Researcher: Which surface of the target, glutaconyl-CoA decarboxylase subunit gamma, does this 78-residue minibinder cover?

The target sequence is MMKTYEVEVNGKVYAVKIKEVDEASFDNLSQSATPSSSSPASASTSGSGIAVNSPMPGKIVSVKVTVGQQVNAGDTLCVLEAMKMENEVVAPEDGTVREVLVSEGQSVDSGDVLLRL

The starting binder is SDYEEAKAQFVMSLQNMVRIIAKQLPKEKARELYRMYYDVINDPDLKPSQFGKEFLKFMRRVAKRFPEVKITVREVDN

Computed backbone of the complex, before any changes:
């Protein structure tokens, strides 16, 4: 089911389409909604930095940055393929790439840490 | 799956609007906008039946937070 929204930004109008899926169509809803204790029980040795997480399950198509590369908020860090769509994973804020924890072709799940700033 | 496709489209559409709005903001506020975006797309409670409602809610929240950007959003579906 597709819903359409009109967004006006400073006098310019954009049409946005959002796909919705009925709750009866998927089974992992309530069980997946348990609180994710995203406590970093992590093997991460840095102990600091900003974790950049995957917003959805998918496969890494390409990694656009390397360790030591400086990025700004909104810069593309990598490209994630989810269900035949390429979604860019962008930096949540300015920083320098500390770690890259994924490689091209690697499958990731929602919430997996892709890299650290 | 239909869930993953809907999520990918939601994230892409939201990111596009966020990029457009961020260009209208000074760097400090653009950074805050991207953090708000990340909180939404990584929300574990967000259901694919609610992506449209969440999009609308997010755009209205952004419009309130950054009033210097004249943002109006409305649903054109029933």
């Amino acid at each position: 089911m597709m819903k359409t929204y009109e967004v006006e930004v400073n006098g310019k109008v954009y049409a946005v389409k959002i796909k919705e899926v009925d709750e009866a169509s998927f089974d992992n809803l309530s069980q997946s909604a348990t609180p994710s204790s995203s406590s970093p029980a992590s093997a991460s040795t840095s102990g600091s930095g900003i974790a950049v997480n995957s917003p959805m399950p998918g496969k890494i198509v390409s990694v656009k940055v390397t360790v030591g590369q400086q990025v700004n908020a909104g810069d593309t860090l990598c490209v994630l393929e989810a269900m035949k769509m390429e979604n860019e994973v962008v930096a949540p804020e300015d920083g320098t790439v500390r770690e890259v924890l994924v490689s091209e072709g690697q499958s990731v799940d929602s919430g997996d840490v892709l890299l650290r700033l | 799956s239909d869930y993953e496709e809907a999520k990918a489209q939601f994230v892409m559409s939201l990111q596009n609007m966020v990029r457009i709005i961020a260009k209208q903001l000074p760097k400090e506020k653009a950074r805050e906008l991207y953090r708000m975006y990340y909180d939404v797309i990584n929300d574990p409670d967000l259901k694919p039946s609610q992506f449209g409602k969440e999009f609308l809610k997010f755009m209205r929240r952004v419009a309130k937070r950054f009033p210097e950007v004249k943002i109006t959003v409305r649903e054109v579906d029933n």

Modeller: It covers two regions. Its first and third helices and a short strand surround the target's N-terminal strands, including Y5, V7 and V16. Its first two helices also meet the region around target P55, M83 and E88. All structures and binding effects here, however plausible, are computed rather than measured.

Researcher: In the first round, what do the binder replacements S1M, G52Y, I71Y and E75M do to binding?

Modeller: They weaken it, by prediction. Binder G52 hydrogen-bonds through its backbone to target Y5 and E20. Tyrosine keeps those bonds and adds contacts, but binder P48 loses its backbone bond to target V21. The bulk may pry the third helix away, though no replacement is tested alone.

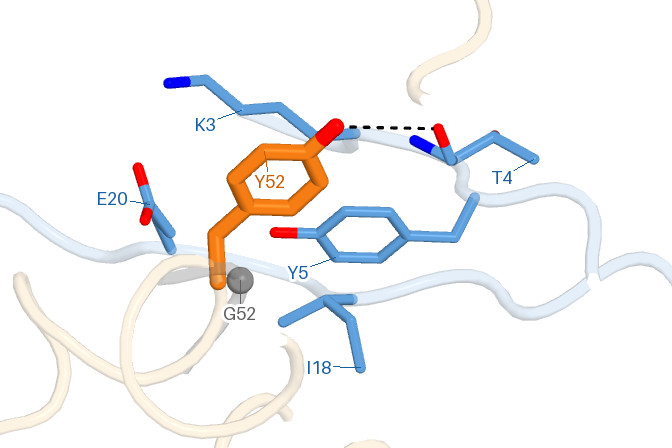
G52Y beside target K3, T4, Y5, I18 and E20, with the old side chain gray, the new one orange and target residues blue. In every panel, a dashed line is a polar contact in that particular model; the description keeps to bonds found in a majority of the models.

Researcher: Does predicted binding go down after F51Y?

Modeller: No, it stays level. Either ring only grazes target I18, K19 and E20, so the added hydroxyl seems to have little to offer. The starting design remains the running best.

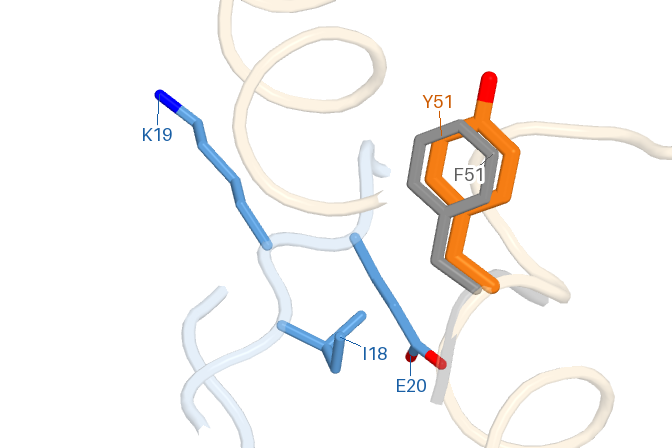
F51Y with target I18, K19 and E20.

Researcher: Following E4L, how does the binder compare with the running best?

Modeller: It is predicted to bind better, and E4L is carried forward. In the first helix, glutamate touches target M83, whereas leucine reaches both M56 and M83. A nonpolar side chain probably suits these greasy methionines better than a charge does.

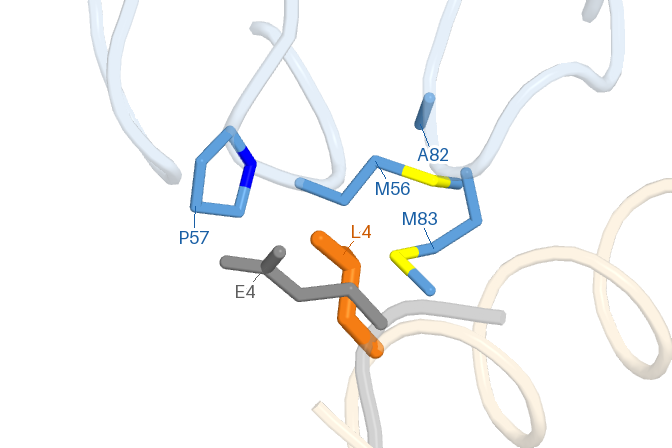
E4L with target M56, P57, A82 and M83.

Researcher: Is the variant with M17L, R19L and T72D a stronger binder?

Modeller: No, it is predicted to be weaker. L17 keeps the methionine's partners, but L19 gives up a salt bridge to target E88 and a hydrogen bond to the target's G74 backbone. On the binder's strand, D72 puts a negative charge near target E8. Either polar change could be costly.

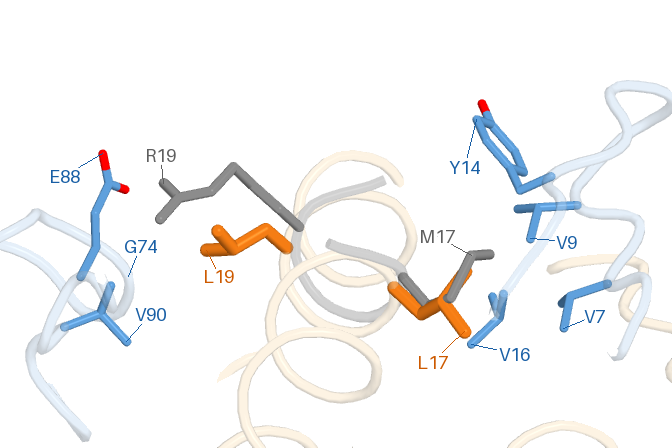
M17L and R19L with target V7, V9, Y14, V16, G74, E88 and V90.

Researcher: What do E5D, R35K, M59Y and V73L do to binding?

Modeller: They lower the predicted affinity. The shorter D5 keeps its salt bridge to target K19 but loses the packing against it. K35, in the second helix, lacks arginine's salt bridge to target E93, and Y59 finds no lasting partner. Small losses may add up.

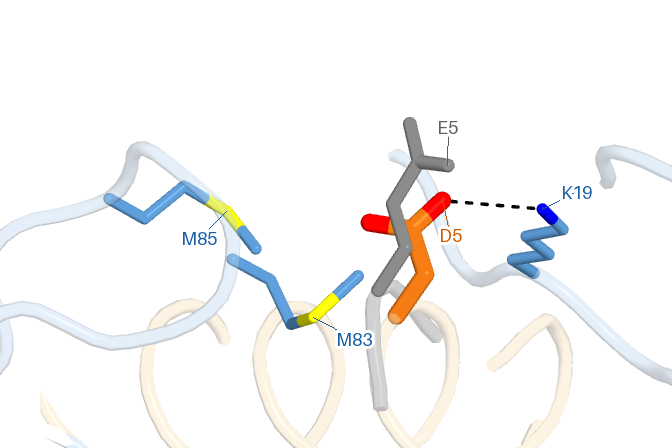
E5D with target K19, M83 and M85.

Researcher: Does binding drop with K47R?

Modeller: No, it holds level in the prediction. This loop lysine has no consistent partner, while arginine forms a salt bridge with target E23. Competition from water may limit the gain. The replacement is not kept.

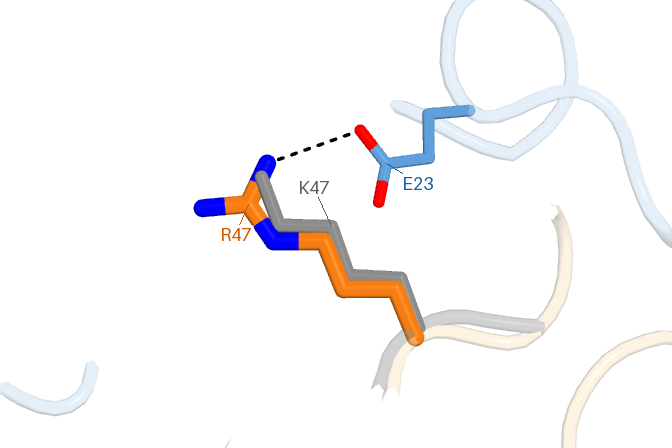
K47R with target E23.

Researcher: How does N42H compare with the running best?

Modeller: Predicted binding is comparable, so the running best stands. Asparagine in the second helix only brushes the target, while histidine rests against target N53 and P55 and hydrogen-bonds to the N53 backbone. The contacts don't explain why that brings no gain.

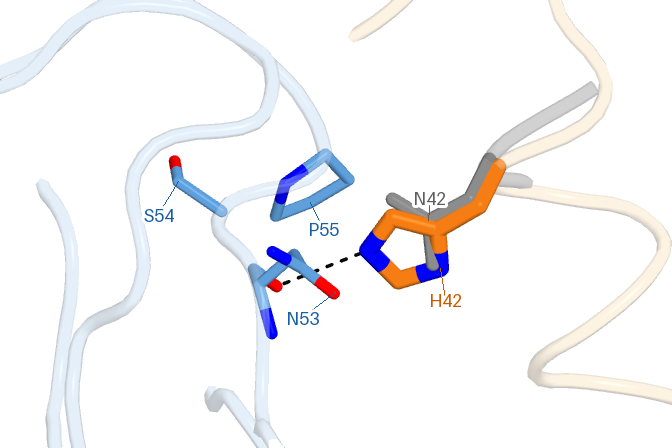
N42H with target N53, S54 and P55.

Researcher: Do I20L, I21E, N42L and S49Y make a stronger binder?

Modeller: No, a weaker one is predicted. Both first-helix isoleucines touch target V9, and neither replacement does. Y49 reaches target E23 and F26 but loses serine's backbone bond to target V21. Uncovering a nonpolar residue and losing a backbone anchor are both plausible causes.

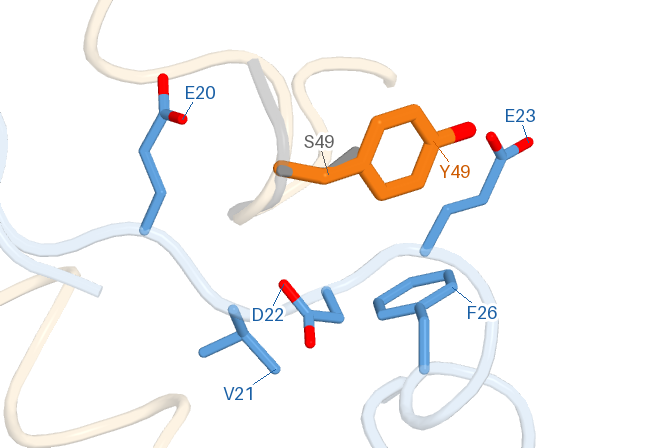
S49Y with target E20, V21, D22, E23 and F26.

Researcher: What is the effect of L4Q, N42Q, V69F and I71E?

Modeller: Modelled binding weakens. Polar Q4 trades target M56 for P57. F69 settles against target V9 and N10, while binder I20 loses V9. The result fits a preference for leucine at binder position 4, without isolating it.

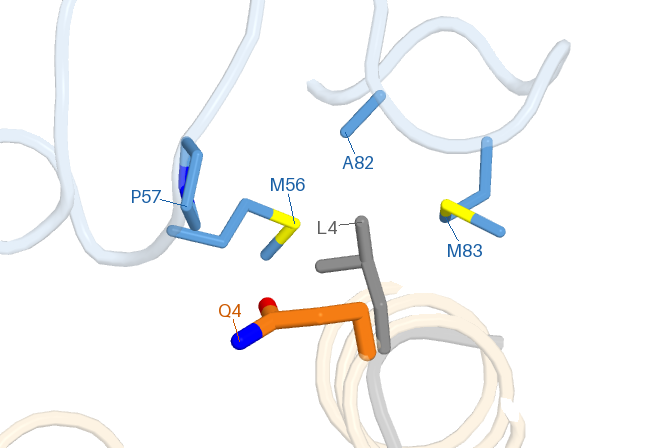
L4Q with target M56, P57, A82 and M83.

Researcher: Is binding reduced after Q9I, N42H and L56E?

Modeller: No, it is predicted to rise, and all three enter the running best. In the first helix, I9 exchanges a hydrogen bond to the target's K17 backbone for packing against target K19 and M85. H42 repeats its earlier contacts, and E56 still touches target Y5. Since N42H alone is neutral, the gain may come from the other two or from the combination.

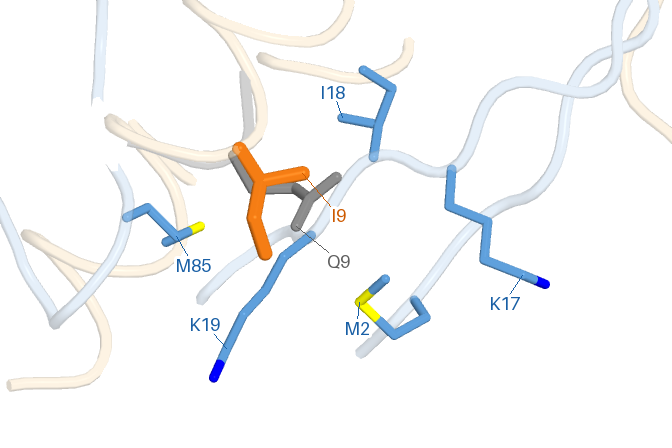
Q9I with target M2, K17, I18, K19 and M85.

Researcher: Following A8S, Y37D and K70N, how does the binder compare?

Modeller: It is expected to bind comparably, and none is kept. S8 still touches target M85, and N70 retains the bonds to target N10, which use the binder's backbone. D37 loses tyrosine's contact with target V90, apparently at little net cost.

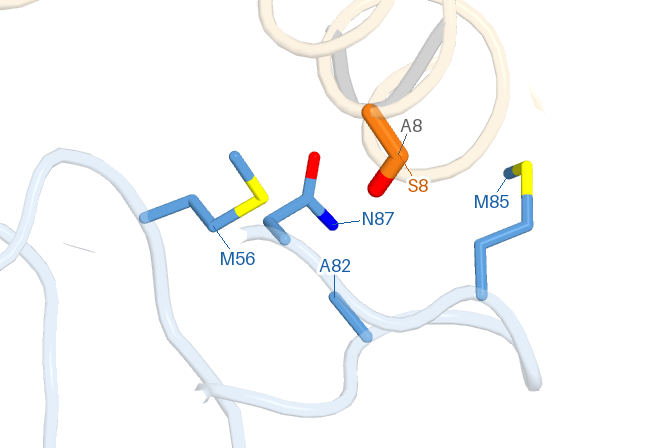
A8S with target M56, A82, M85 and N87.

Researcher: Is the N16R variant stronger than the running best?

Modeller: No, it is predicted to be equivalent and is set aside. The first-helix asparagine has no regular partner, and arginine only skims target Y14 and A15, probably too lightly to matter.

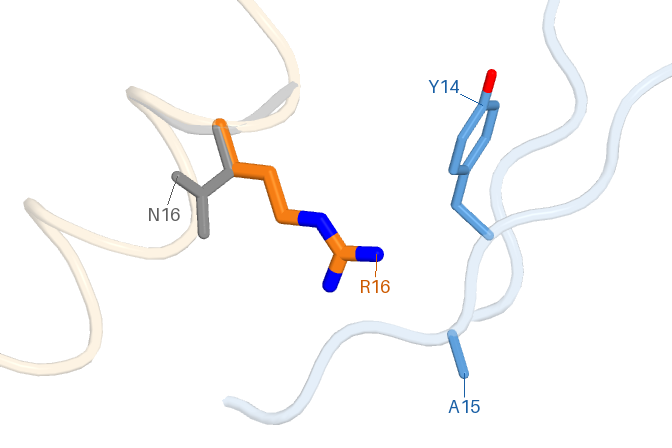
N16R with target Y14 and A15.

Researcher: What do D2I, R19K, R31L and Q50P do to binding?

Modeller: They weaken it in the prediction. I2 and L31 remove salt bridges to target K19 and D94, respectively. K19 on the binder still pairs with target E88 but lacks arginine's hydrogen bonds to target G74 and T76. Arginine's branched tip can serve several partners at once, though any of these losses could matter.

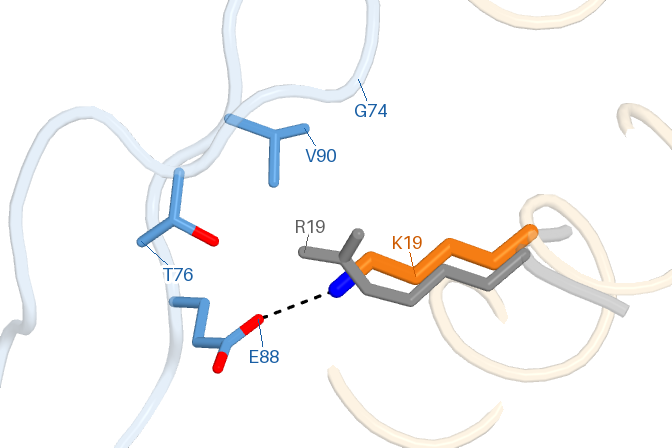
R19K with target G74, T76, E88 and V90.

Researcher: Does binding fall with Y3P, M12Q, N16R and K47R?

Modeller: No, predicted binding improves, and all four are carried forward. P3, at the start of the first helix, gains contact with target F26. Q12 lies against target M85 and hydrogen-bonds to the target's E86 backbone, where methionine makes only glancing contact. R16 now bonds to the target's A15 backbone, and R47 keeps the salt bridge to target E23 that lysine has by now formed. Each arginine is neutral alone in earlier rounds, which hints at P3, Q12 or a joint effect.

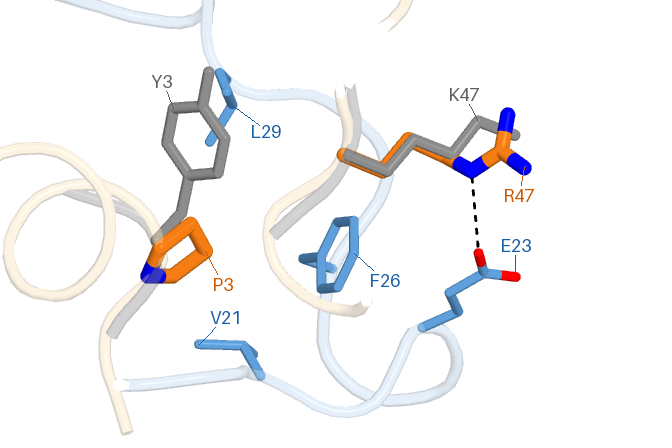
Y3P and K47R with target V21, E23, F26 and L29.

Researcher: How does Q50K compare with the running best?

Modeller: Computed binding is about the same, so it is not adopted. Both side chains, in the third helix, hardly reach target E20, and the new charge forms no salt bridge.

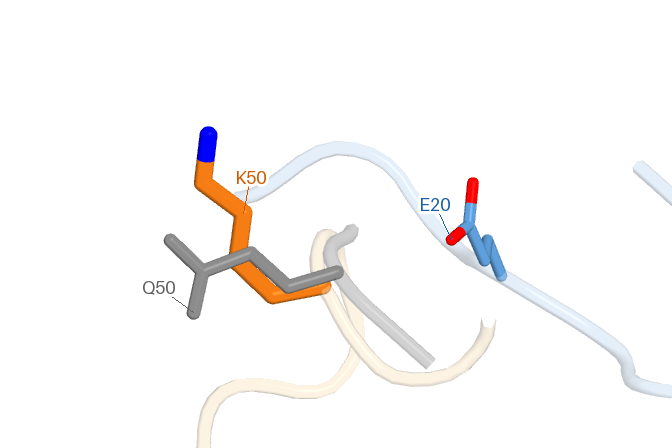
Q50K with target E20.

Researcher: Do A6E, A8S, Y38K and V73F give a stronger binder?

Modeller: No, it is predicted to be far weaker. E6 puts a larger, acidic side chain against target K19, E20 and V21, where alanine touches only K19. K38 loses tyrosine's hydrogen bonds to target N53, and F73 loses target Y5. A8S is tolerated in an earlier combination, so the other three are likelier causes.

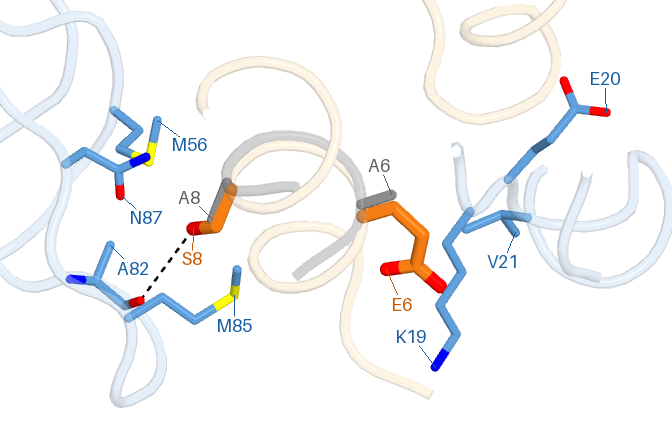
A8S and A6E with target K19, E20, V21, M56, A82, M85 and N87.

Researcher: What do E5A, A6L, Q12H and R31K do to binding?

Modeller: They weaken predicted binding greatly. A5 and K31 lose salt bridges to target K19 and D94, respectively, and H12 loses the bond to target E86. L6 extends to target E20 and V21. Both large drops involve enlarging binder A6, which suggests crowding, although neither round isolates it.

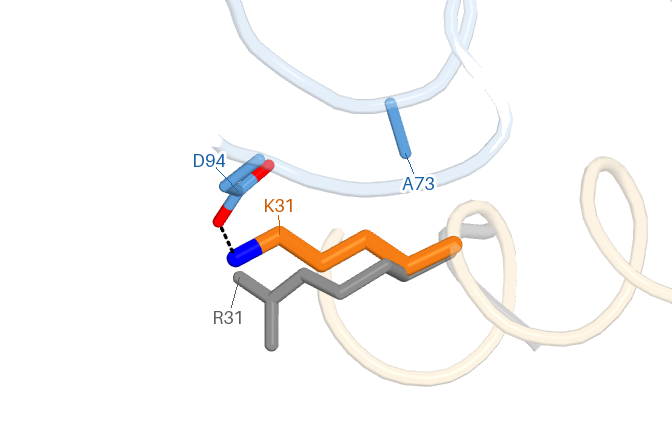
R31K with target A73 and D94.

Researcher: Which design is best overall?

Modeller: The one carrying Y3P, E4L, Q9I, M12Q, N16R, N42H, K47R and L56E. It is predicted to bind far better than the start, with a confidently modelled interface.

Its sequence is SDPLEAKAIFVQSLQRMVRIIAKQLPKEKARELYRMYYDVIHDPDLRPSQFGKEFEKFMRRVAKRFPEVKITVREVDN

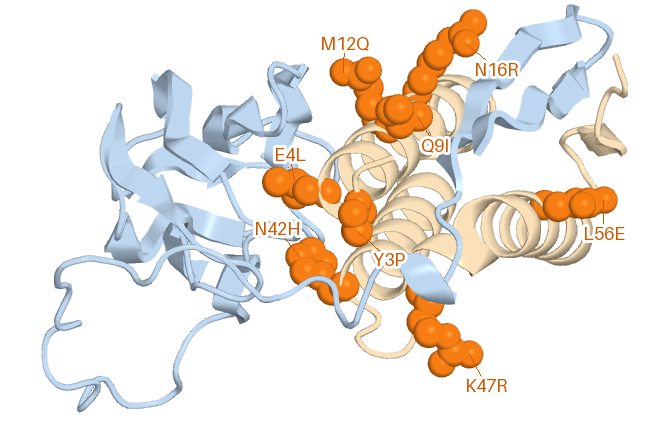
The final complex, with the target pale blue, the binder pale orange and side chains that differ from the start as orange spheres.

Researcher: What does this target want from a binder?

Modeller: The predictions favor nonpolar cover for the target's methionines, with binder L4 against M56 and M83, the best-isolated gain, and I9 against M85. They also favor keeping hydrophobic binder M17, I20, I21, F55 and V73 on the target's N-terminal strands, along with the backbone bonds from binder positions 48, 49, 52 and 70 to 76.

For polar contacts, they favor binder E5 at target K19, R19 at target E88, R31 at target D94, R35 at target E93 and Y38 at target N53. Keep binder A6 and G52 small, and avoid shortening or neutralizing the salt-bridging side chains or placing an acid near target E8. Those cautions come from combined replacements, so they remain inferences. An extra contact alone, as at binder positions 42 and 47, need not improve predicted binding.